# Minibinder interface on a Bdellovibrio acyl-CoA thioesterase

This site on the acyl-CoA thioesterase from Bdellovibrio sp. asks a binder to satisfy two kinds of chemistry at once. Aromatic side chains offer a greasy surface to cover, while a neighbouring strand edge offers backbone groups that need hydrogen-bond partners. All structures and outcomes here come from computation, and no affinity has been measured.

Target sequence: MSEVYKSKMTVLFHQADPAGIMFFAHVFTLAHNAYEGFIQACGFDWKDWFAEPKFLVPIRHSEADYLRPFRAGESYEIEARVTEISSTSFKIHYDFLNGPHKHAVVQMVHTCIDPKTFQKSNLPEEVKLGLKTFYHQSEKLP

Starting binder, 63 residues: GSFEEEVKKAAEILIEPFIKDVDRLIPNPELKKKIKEQARKEAEKAIKQGKDPFKIKFTFPFN

In silico complex, binder last:
């Protein structure tokens, strides 16, 4: 019974070129905006995650596939799913959608670190439990 | 040139969440500077290597 986290965003005038097409660089920032809401949906306080962090889980890896252009003034849904949870790390998959059309896919890996050594450390159990609500196995196909 | 300036601007936008993590988490200023520079170069490289559809990926250099 896995859930999908959903949020909505609109491409703003300043994010687009003169032809009205969103500058592609914004896609990671937009995914991160969804991430901030996602963590709260997992049961964590924004302050405890970002401002005065209880958990040090920086971004380790990011990738994006740009499939269709985004247009200023148009709205898109962002669907977020956790596709991997390990002892130290988790991966979030973001689909950017306009109706039946997928405009981008973003994936971000976050890794828990020890602040003294800056090396991987175990995710707290409460973090893994919060993420499991949105966990979807991604291993399928070819 | 103007192309190189646009690539640098795009790279800064792309890595902004990572840069904030580095600023918060790494106390050593020389290590911070090196990690940020490497992240910028990886982002610039990924932008220049973009394909159709655009595919960009990079790993942030910490630990």
């Amino acid at each position: 019974m896995s859930e999908v986290y959903k949020s909505k965003m609109t491409v703003l005038f300043h994010q687009a070129d003169p032809a009205g097409i969103m500058f592609f660089a914004h896609v990671f920032t937009l995914a991160h905006n969804a991430y901030e809401g996602f963590i709260q949906a997992c049961g964590f306080d924004w302050k405890d995650w970002f401002a005065e962090p209880k958990f040090l889980v920086p971004i380790r890896h990011s990738e994006a596939d740009y499939l269709r252009p985004f247009r200023a003034g148009e709205s898109y849904e962002i669907e977020a799913r956790v596709t991997e949870i390990s002892s130290t790390s988790f991966k979030i998959h973001y689909d950017f959608l306009n109706g039946p059309h997928k405009h981008a896919v973003v994936q971000m890996v976050h890794t828990c670190i020890d602040p003294k050594t800056f090396q991987k450390s175990n995710l707290p159990e409460e973090v893994k439990l919060g993420l499991k609500t949105f966990y979807h196995q991604s291993e399928k196909l070819p | 040139g103007s192309f190189e300036e646009e690539v640098k601007k795009a790279a800064e936008i792309l890595i902004e969440p990572f840069i904030k993590d580095v600023d918060r988490l790494i106390p050593n200023p020389e290590l911070k500077k090196k990690i940020k520079e490497q992240a910028r170069k990886e982002a610039e490289k990924a932008i220049k290597q973009g394909k159709d559809p655009f595919k960009i990926k990079f790993t942030f250099p910490f630990n």

The binder lays its first helix across target F23, F24, A25 and F28. Its strand, residues 54 to 59, pairs with the target's strand, and a short tail continues toward target I113 and Q119. Each design modifies the current lead, initially the starting binder.

## The strand ends and the first helix

F to L at position 60 of the binder: probably a wash for binding. In the tail, F60 packs against target I59 and R60 and hydrogen-bonds to R60 through its backbone. Leucine keeps the hydrogen bonding but loses the packing, and binder D21 and L25 lose contact with target P58. The ring appears dispensable when another nonpolar group replaces it. The current lead stays.

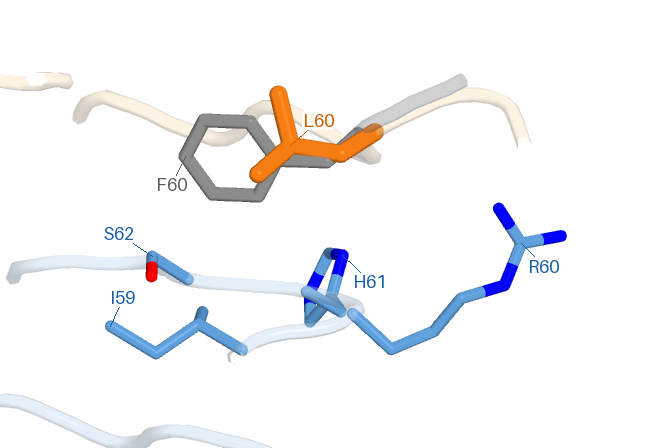
F to L at position 60 near target I59, R60, H61 and S62, with the old side chain gray, the new one orange and target residues blue. The close-ups each come from a single predicted structure, whose polar contacts are dashed; some don't hold up in repeat predictions, and the text doesn't count them.

Next is F to E at position 54, which is predicted to leave binding about the same. At the start of the binder's strand, F54 both packs on target Y66 and pairs with its backbone. Glutamate keeps only the pairing, suggesting that the main chain matters more here than the ring. The change is not kept.

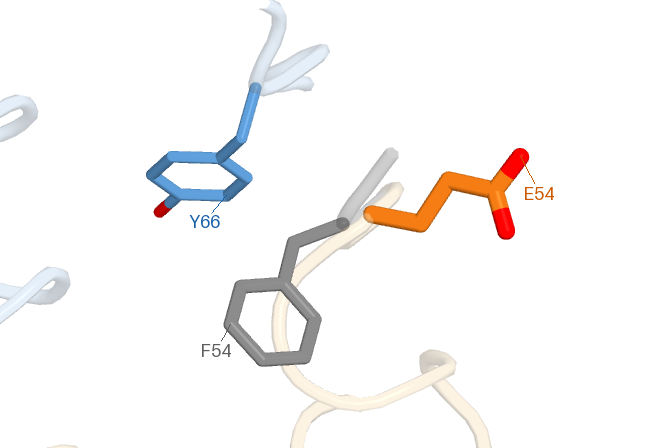
F to E at position 54 beside target Y66.

If you change L to F at position 14 and P to R at position 17, predicted binding falls sharply. In the current lead's first helix, L14 rests on target A25 and F28, and P17 on target H32. The variant has no reliable pose, so its contacts are unknown. Both replacements are larger and could crowd the helix off the target, but this design cannot separate their effects. Both are dropped.

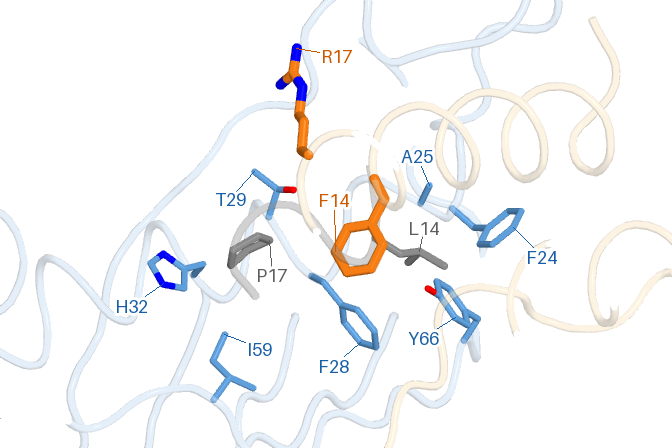
L to F at position 14 and P to R at position 17, laid onto the earlier pose near target A25, F28 and H32.

Swapping L for Q at position 25 gives a binder expected to be about equally good. Near the end of the first helix, L25 touches target L56 and P58. Glutamine retains L56 alone, and binder D21 loses its contacts with target P58 and I59. This edge seems to tolerate a polar side chain. The current lead is unchanged.

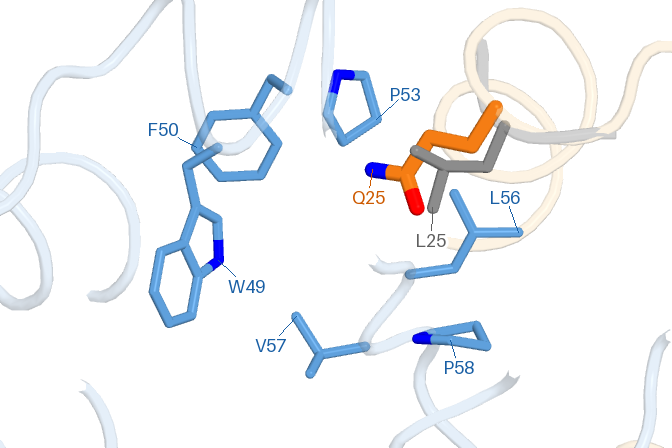
L to Q at position 25 near target L56 and P58, with the old binder laid onto the new pose.

## The tail and the helix surface

Summary for F to K at position 60 with N to H at position 63: a predicted setback. These tail residues originally meet target I59 and R60 (binder F60) and target Q119 (binder N63). After the changes, the binder cannot be placed with confidence. Lysine would bring positive charge close to target R60, a plausible penalty, although the histidine may contribute. Neither is kept.

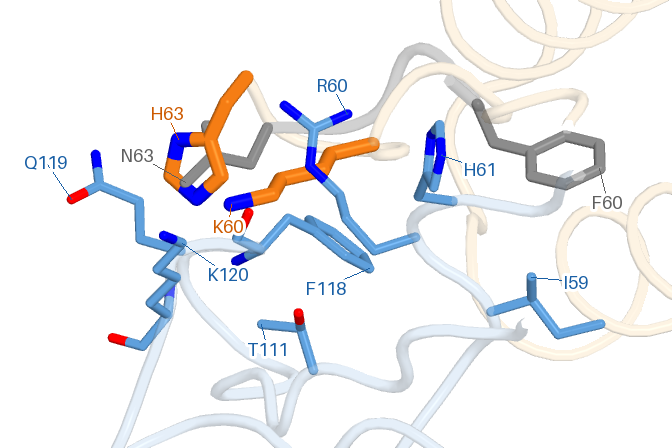
F to K at position 60 and N to H at position 63, laid onto the earlier pose near target I59, R60 and Q119.

I to S at position 13: probable impairment of binding. From the first helix, I13 reaches target F23, A25 and H26, whereas the serine variant finds no dependable pose. A small hydroxyl side chain presumably cannot cover the surface that a branched hydrocarbon does. Isoleucine stays.

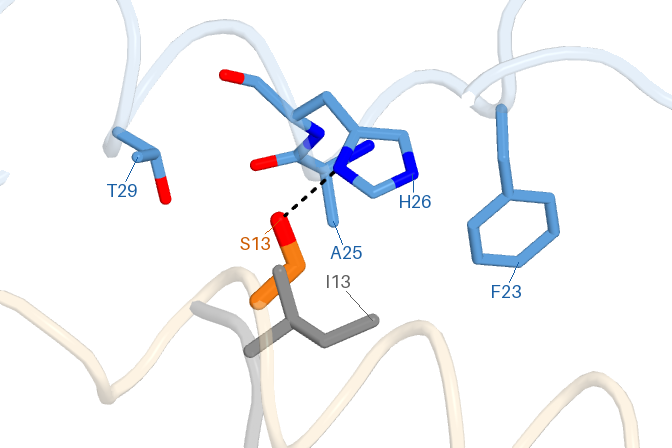
I to S at position 13 among target F23, A25, H26 and T29.

Consider P to R at position 61, which makes little difference to predicted binding. This tail proline only grazes target R60, and arginine makes no lasting contact. Binder F60 and F62 give up some of their interactions with R60 at no evident cost. Position 61 looks peripheral, and the current lead stands.

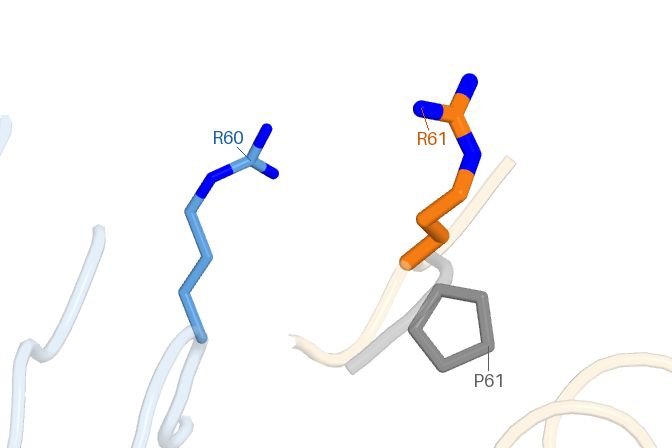
P to R at position 61 near target R60.

If you change K to E at position 8, predicted binding goes up. Neither side chain in this first-helix position touches the target steadily, so contacts do not explain the gain. The charge reversal might act through long-range electrostatics or through helix stability. This design becomes the current lead.

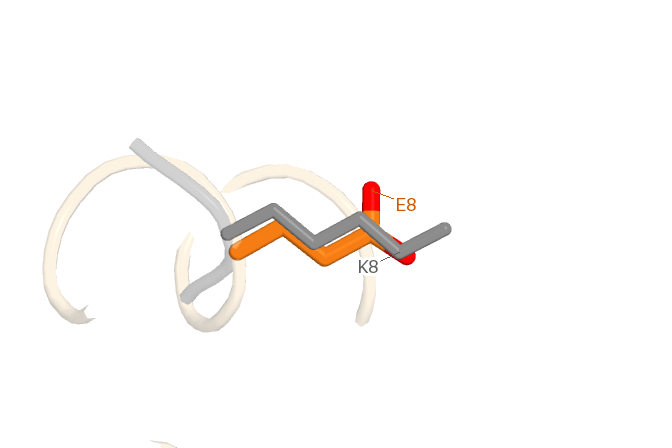
K to E at position 8, with no target residue close enough to be drawn.

## The connecting loops and the F23 patch

Swapping P for N at position 27 and D for G at position 52 yields a binder predicted to be stronger. Both sit in binder loops. P27 packs on target F118, a contact asparagine gives up, while position 52 stays clear of the target either way. Elsewhere, binder E6 and K9 come to rest on target F23, and binder F18 on target F28, though D21 loses its hydrogen bond to target I59 and F62 leaves target T111.

More flexible loops may let the helix settle differently, but neither change can take the credit alone. Both carry forward in the current lead.

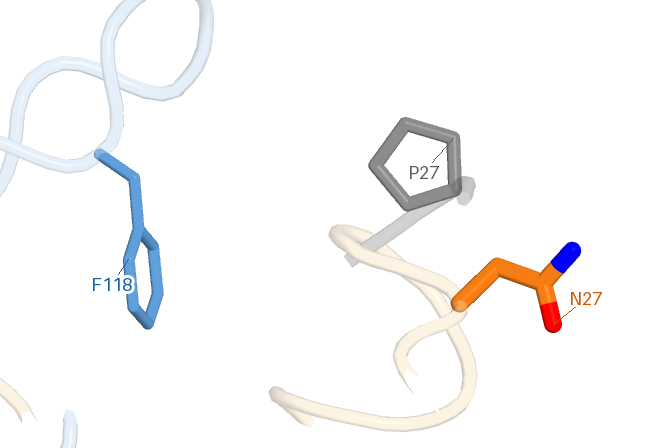
P to N at position 27 beside target F118.

Summary for E to S at position 6 with K to P at position 9: a setback for modelled binding. Both original side chains lie against target F23, and neither replacement maintains that contact. Binder F18 also leaves target F28 and S62. The shorter side chains probably cannot reach the F23 ring, and proline may distort the helix, though their shares of the loss are unknown. The pair is discarded.

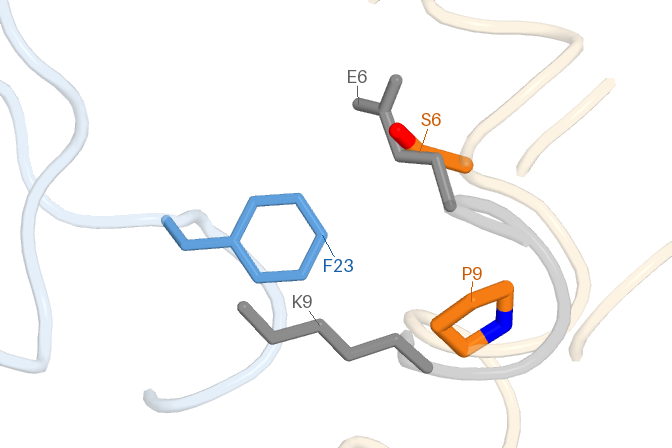
E to S at position 6 and K to P at position 9 near target F23.

E to K at both positions 8 and 16: probable impairment of binding. Position 8 remains away from the target, and lysine at 16 loses the glutamate's faint touch on target T29. Binder E6, K9 and A10 all lose contact with target F23. The result fits the earlier preference for glutamate at 8 and suggests that added positive charge suits this helix poorly, but position 16 is not tested alone. Both glutamates stay.

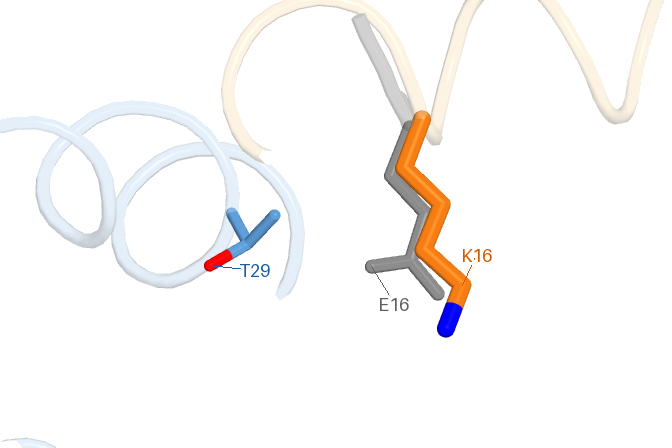
E to K at position 16 near target T29.

## The paired strand and the F28 patch

Now take F to E at position 60, which is predicted to hurt binding. Glutamate preserves both the backbone pairing and the packing with target R60, so local contacts do not account for the loss. Farther away, binder F18 leaves target F28 and S62, and binder F62 leaves target P58.

Opposite charge is evidently not enough beside this arginine. Since leucine is tolerated and the lysine-containing design also falls behind, position 60 may simply prefer a nonpolar side chain. F60 stays.

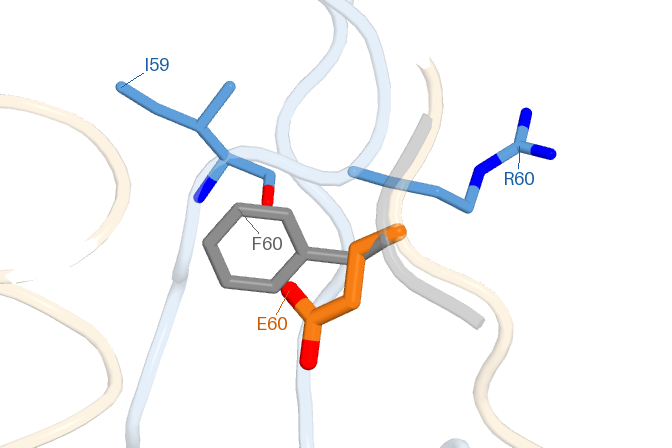
F to E at position 60 beside target I59 and R60.

If you change I to L at position 56, predicted binding stays put. This strand residue packs on target F24 and F28 and pairs with the backbone of target A64. Leucine does the same and also packs against A64. Either branching pattern seems to fill the space adequately, and the current lead keeps isoleucine.

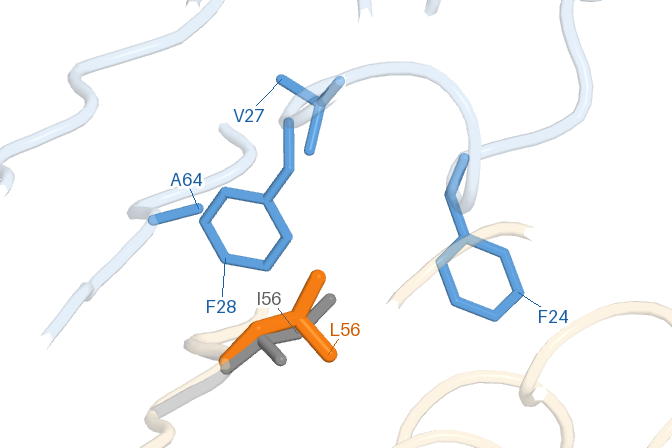
I to L at position 56 among target F24, V27, F28 and A64.

Swapping P for R at position 17, this time alone, leaves a binder predicted to be far weaker. In the current lead, P17 nestles against target F28 and H32. With arginine, no convincing pose emerges. A long, charged side chain probably cannot fit where the compact ring sits, and removing proline may also reshape the helix. This change could by itself explain the earlier result with F14, leaving that phenylalanine's effect unresolved. Proline stays.

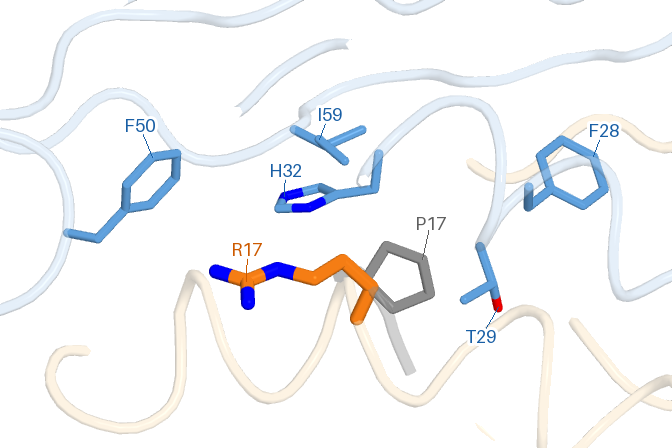
P to R at position 17 near target F28, T29 and H32.

Summary for L to I at position 14 with I to A at position 56: a predicted setback. Isoleucine at 14 keeps target A25 and F28 and adds F24. Alanine at 56 keeps its backbone bond to target A64 but reaches neither F24 nor F28. Binder P17 and F18 also lose F28, and a new salt bridge from binder K51 to target D17 does not rescue the design. A gap left by alanine is a likely cause, although neither change is isolated. Both are dropped.

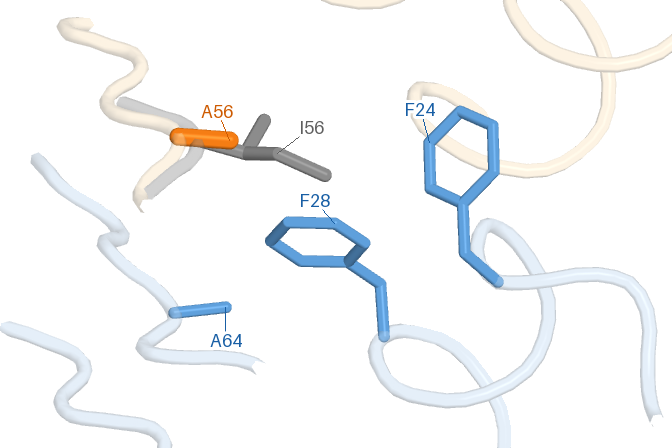
I to A at position 56 beside target F24, F28 and A64.

F to I at position 58: probable improvement in binding. Both residues pack on target F28 from the binder's strand and make backbone hydrogen bonds with target H61 and S62. Binder F62 regains target T111, while binder F18 leaves F28. The unchanged local contacts offer no clear explanation, but isoleucine's β-branched shape suits a strand and may fit more easily beside the target's ring. This design becomes the current lead.

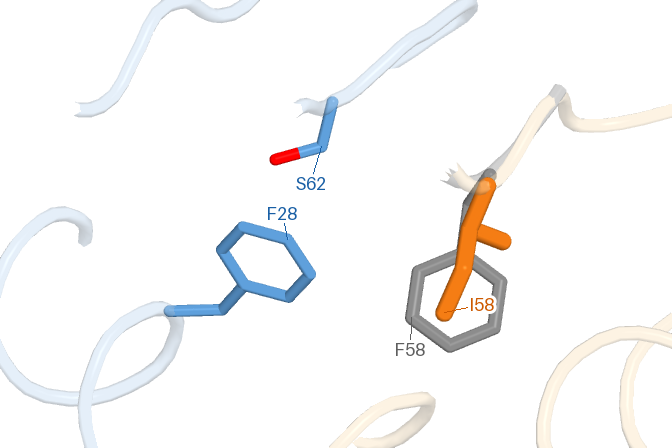
F to I at position 58 beside target F28 and S62.

## The helix near W49 and F50

Turn to E to Q at position 6 with D to Q at position 21, a pair predicted to help binding. At 6, packing on target F23 fades to a light touch. At 21, aspartate only brushes target F50, whereas glutamine hydrogen-bonds to the backbone of target W49 and F50 and packs on target L56. Binder R24 gives up its own bond to the F50 backbone, and binder F18 gains target H61.

Glutamine is longer than aspartate and can donate hydrogen bonds to backbone carbonyls, which makes position 21 a plausible source of the gain, though it is not tested separately. Both changes are kept.

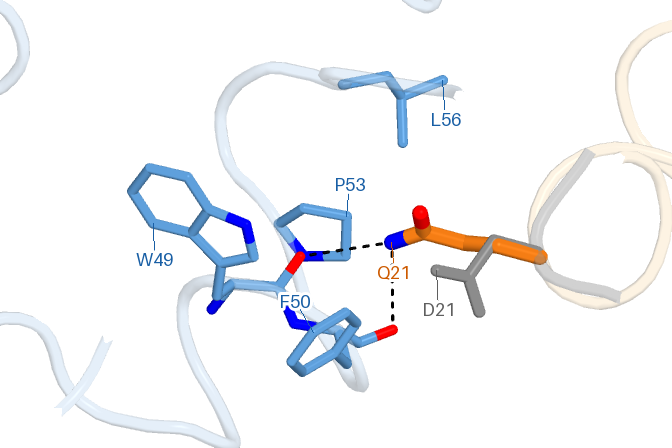
D to Q at position 21 near target W49, F50, P53 and L56.

## What the target favors

That last design is the best overall. It differs from the start at Q6, E8, Q21, N27, G52 and I58, has a confidently modelled interface, and is predicted to bind far better.

Final binder: GSFEEQVEKAAEILIEPFIKQVDRLINNPELKKKIKEQARKEAEKAIKQGKGPFKIKITFPFN

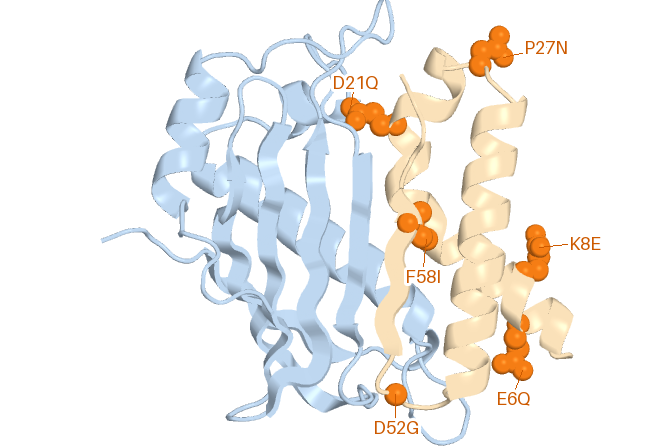
The final complex, with the target pale blue, the binder pale orange and side chains that differ from the start as orange spheres.

The predictions favor close nonpolar packing over target F23, F24, A25, F28 and H32. On the binder's helix, that means a substantial hydrophobic side chain at 13, leucine retained at 14 and compact proline at 17. On its strand, they favor isoleucine or leucine at 56 and isoleucine over phenylalanine at 58, with backbone pairing running along target Y66, A64, S62 and R60. Binder position 60 does best as phenylalanine or leucine.

Around this core, the predictions favor glutamate at 8 and, as parts of paired changes, N27 with G52 and Q6 with Q21, the latter reaching the target backbone at W49 and F50. Positions 25, 54 and 61 each tolerate the polar replacement tried. The clearest things to avoid are arginine at 17, serine at 13 and glutamate at 60. Paired changes also argue for caution with alanine at 56, proline at 9 and added lysines at 16 or 60.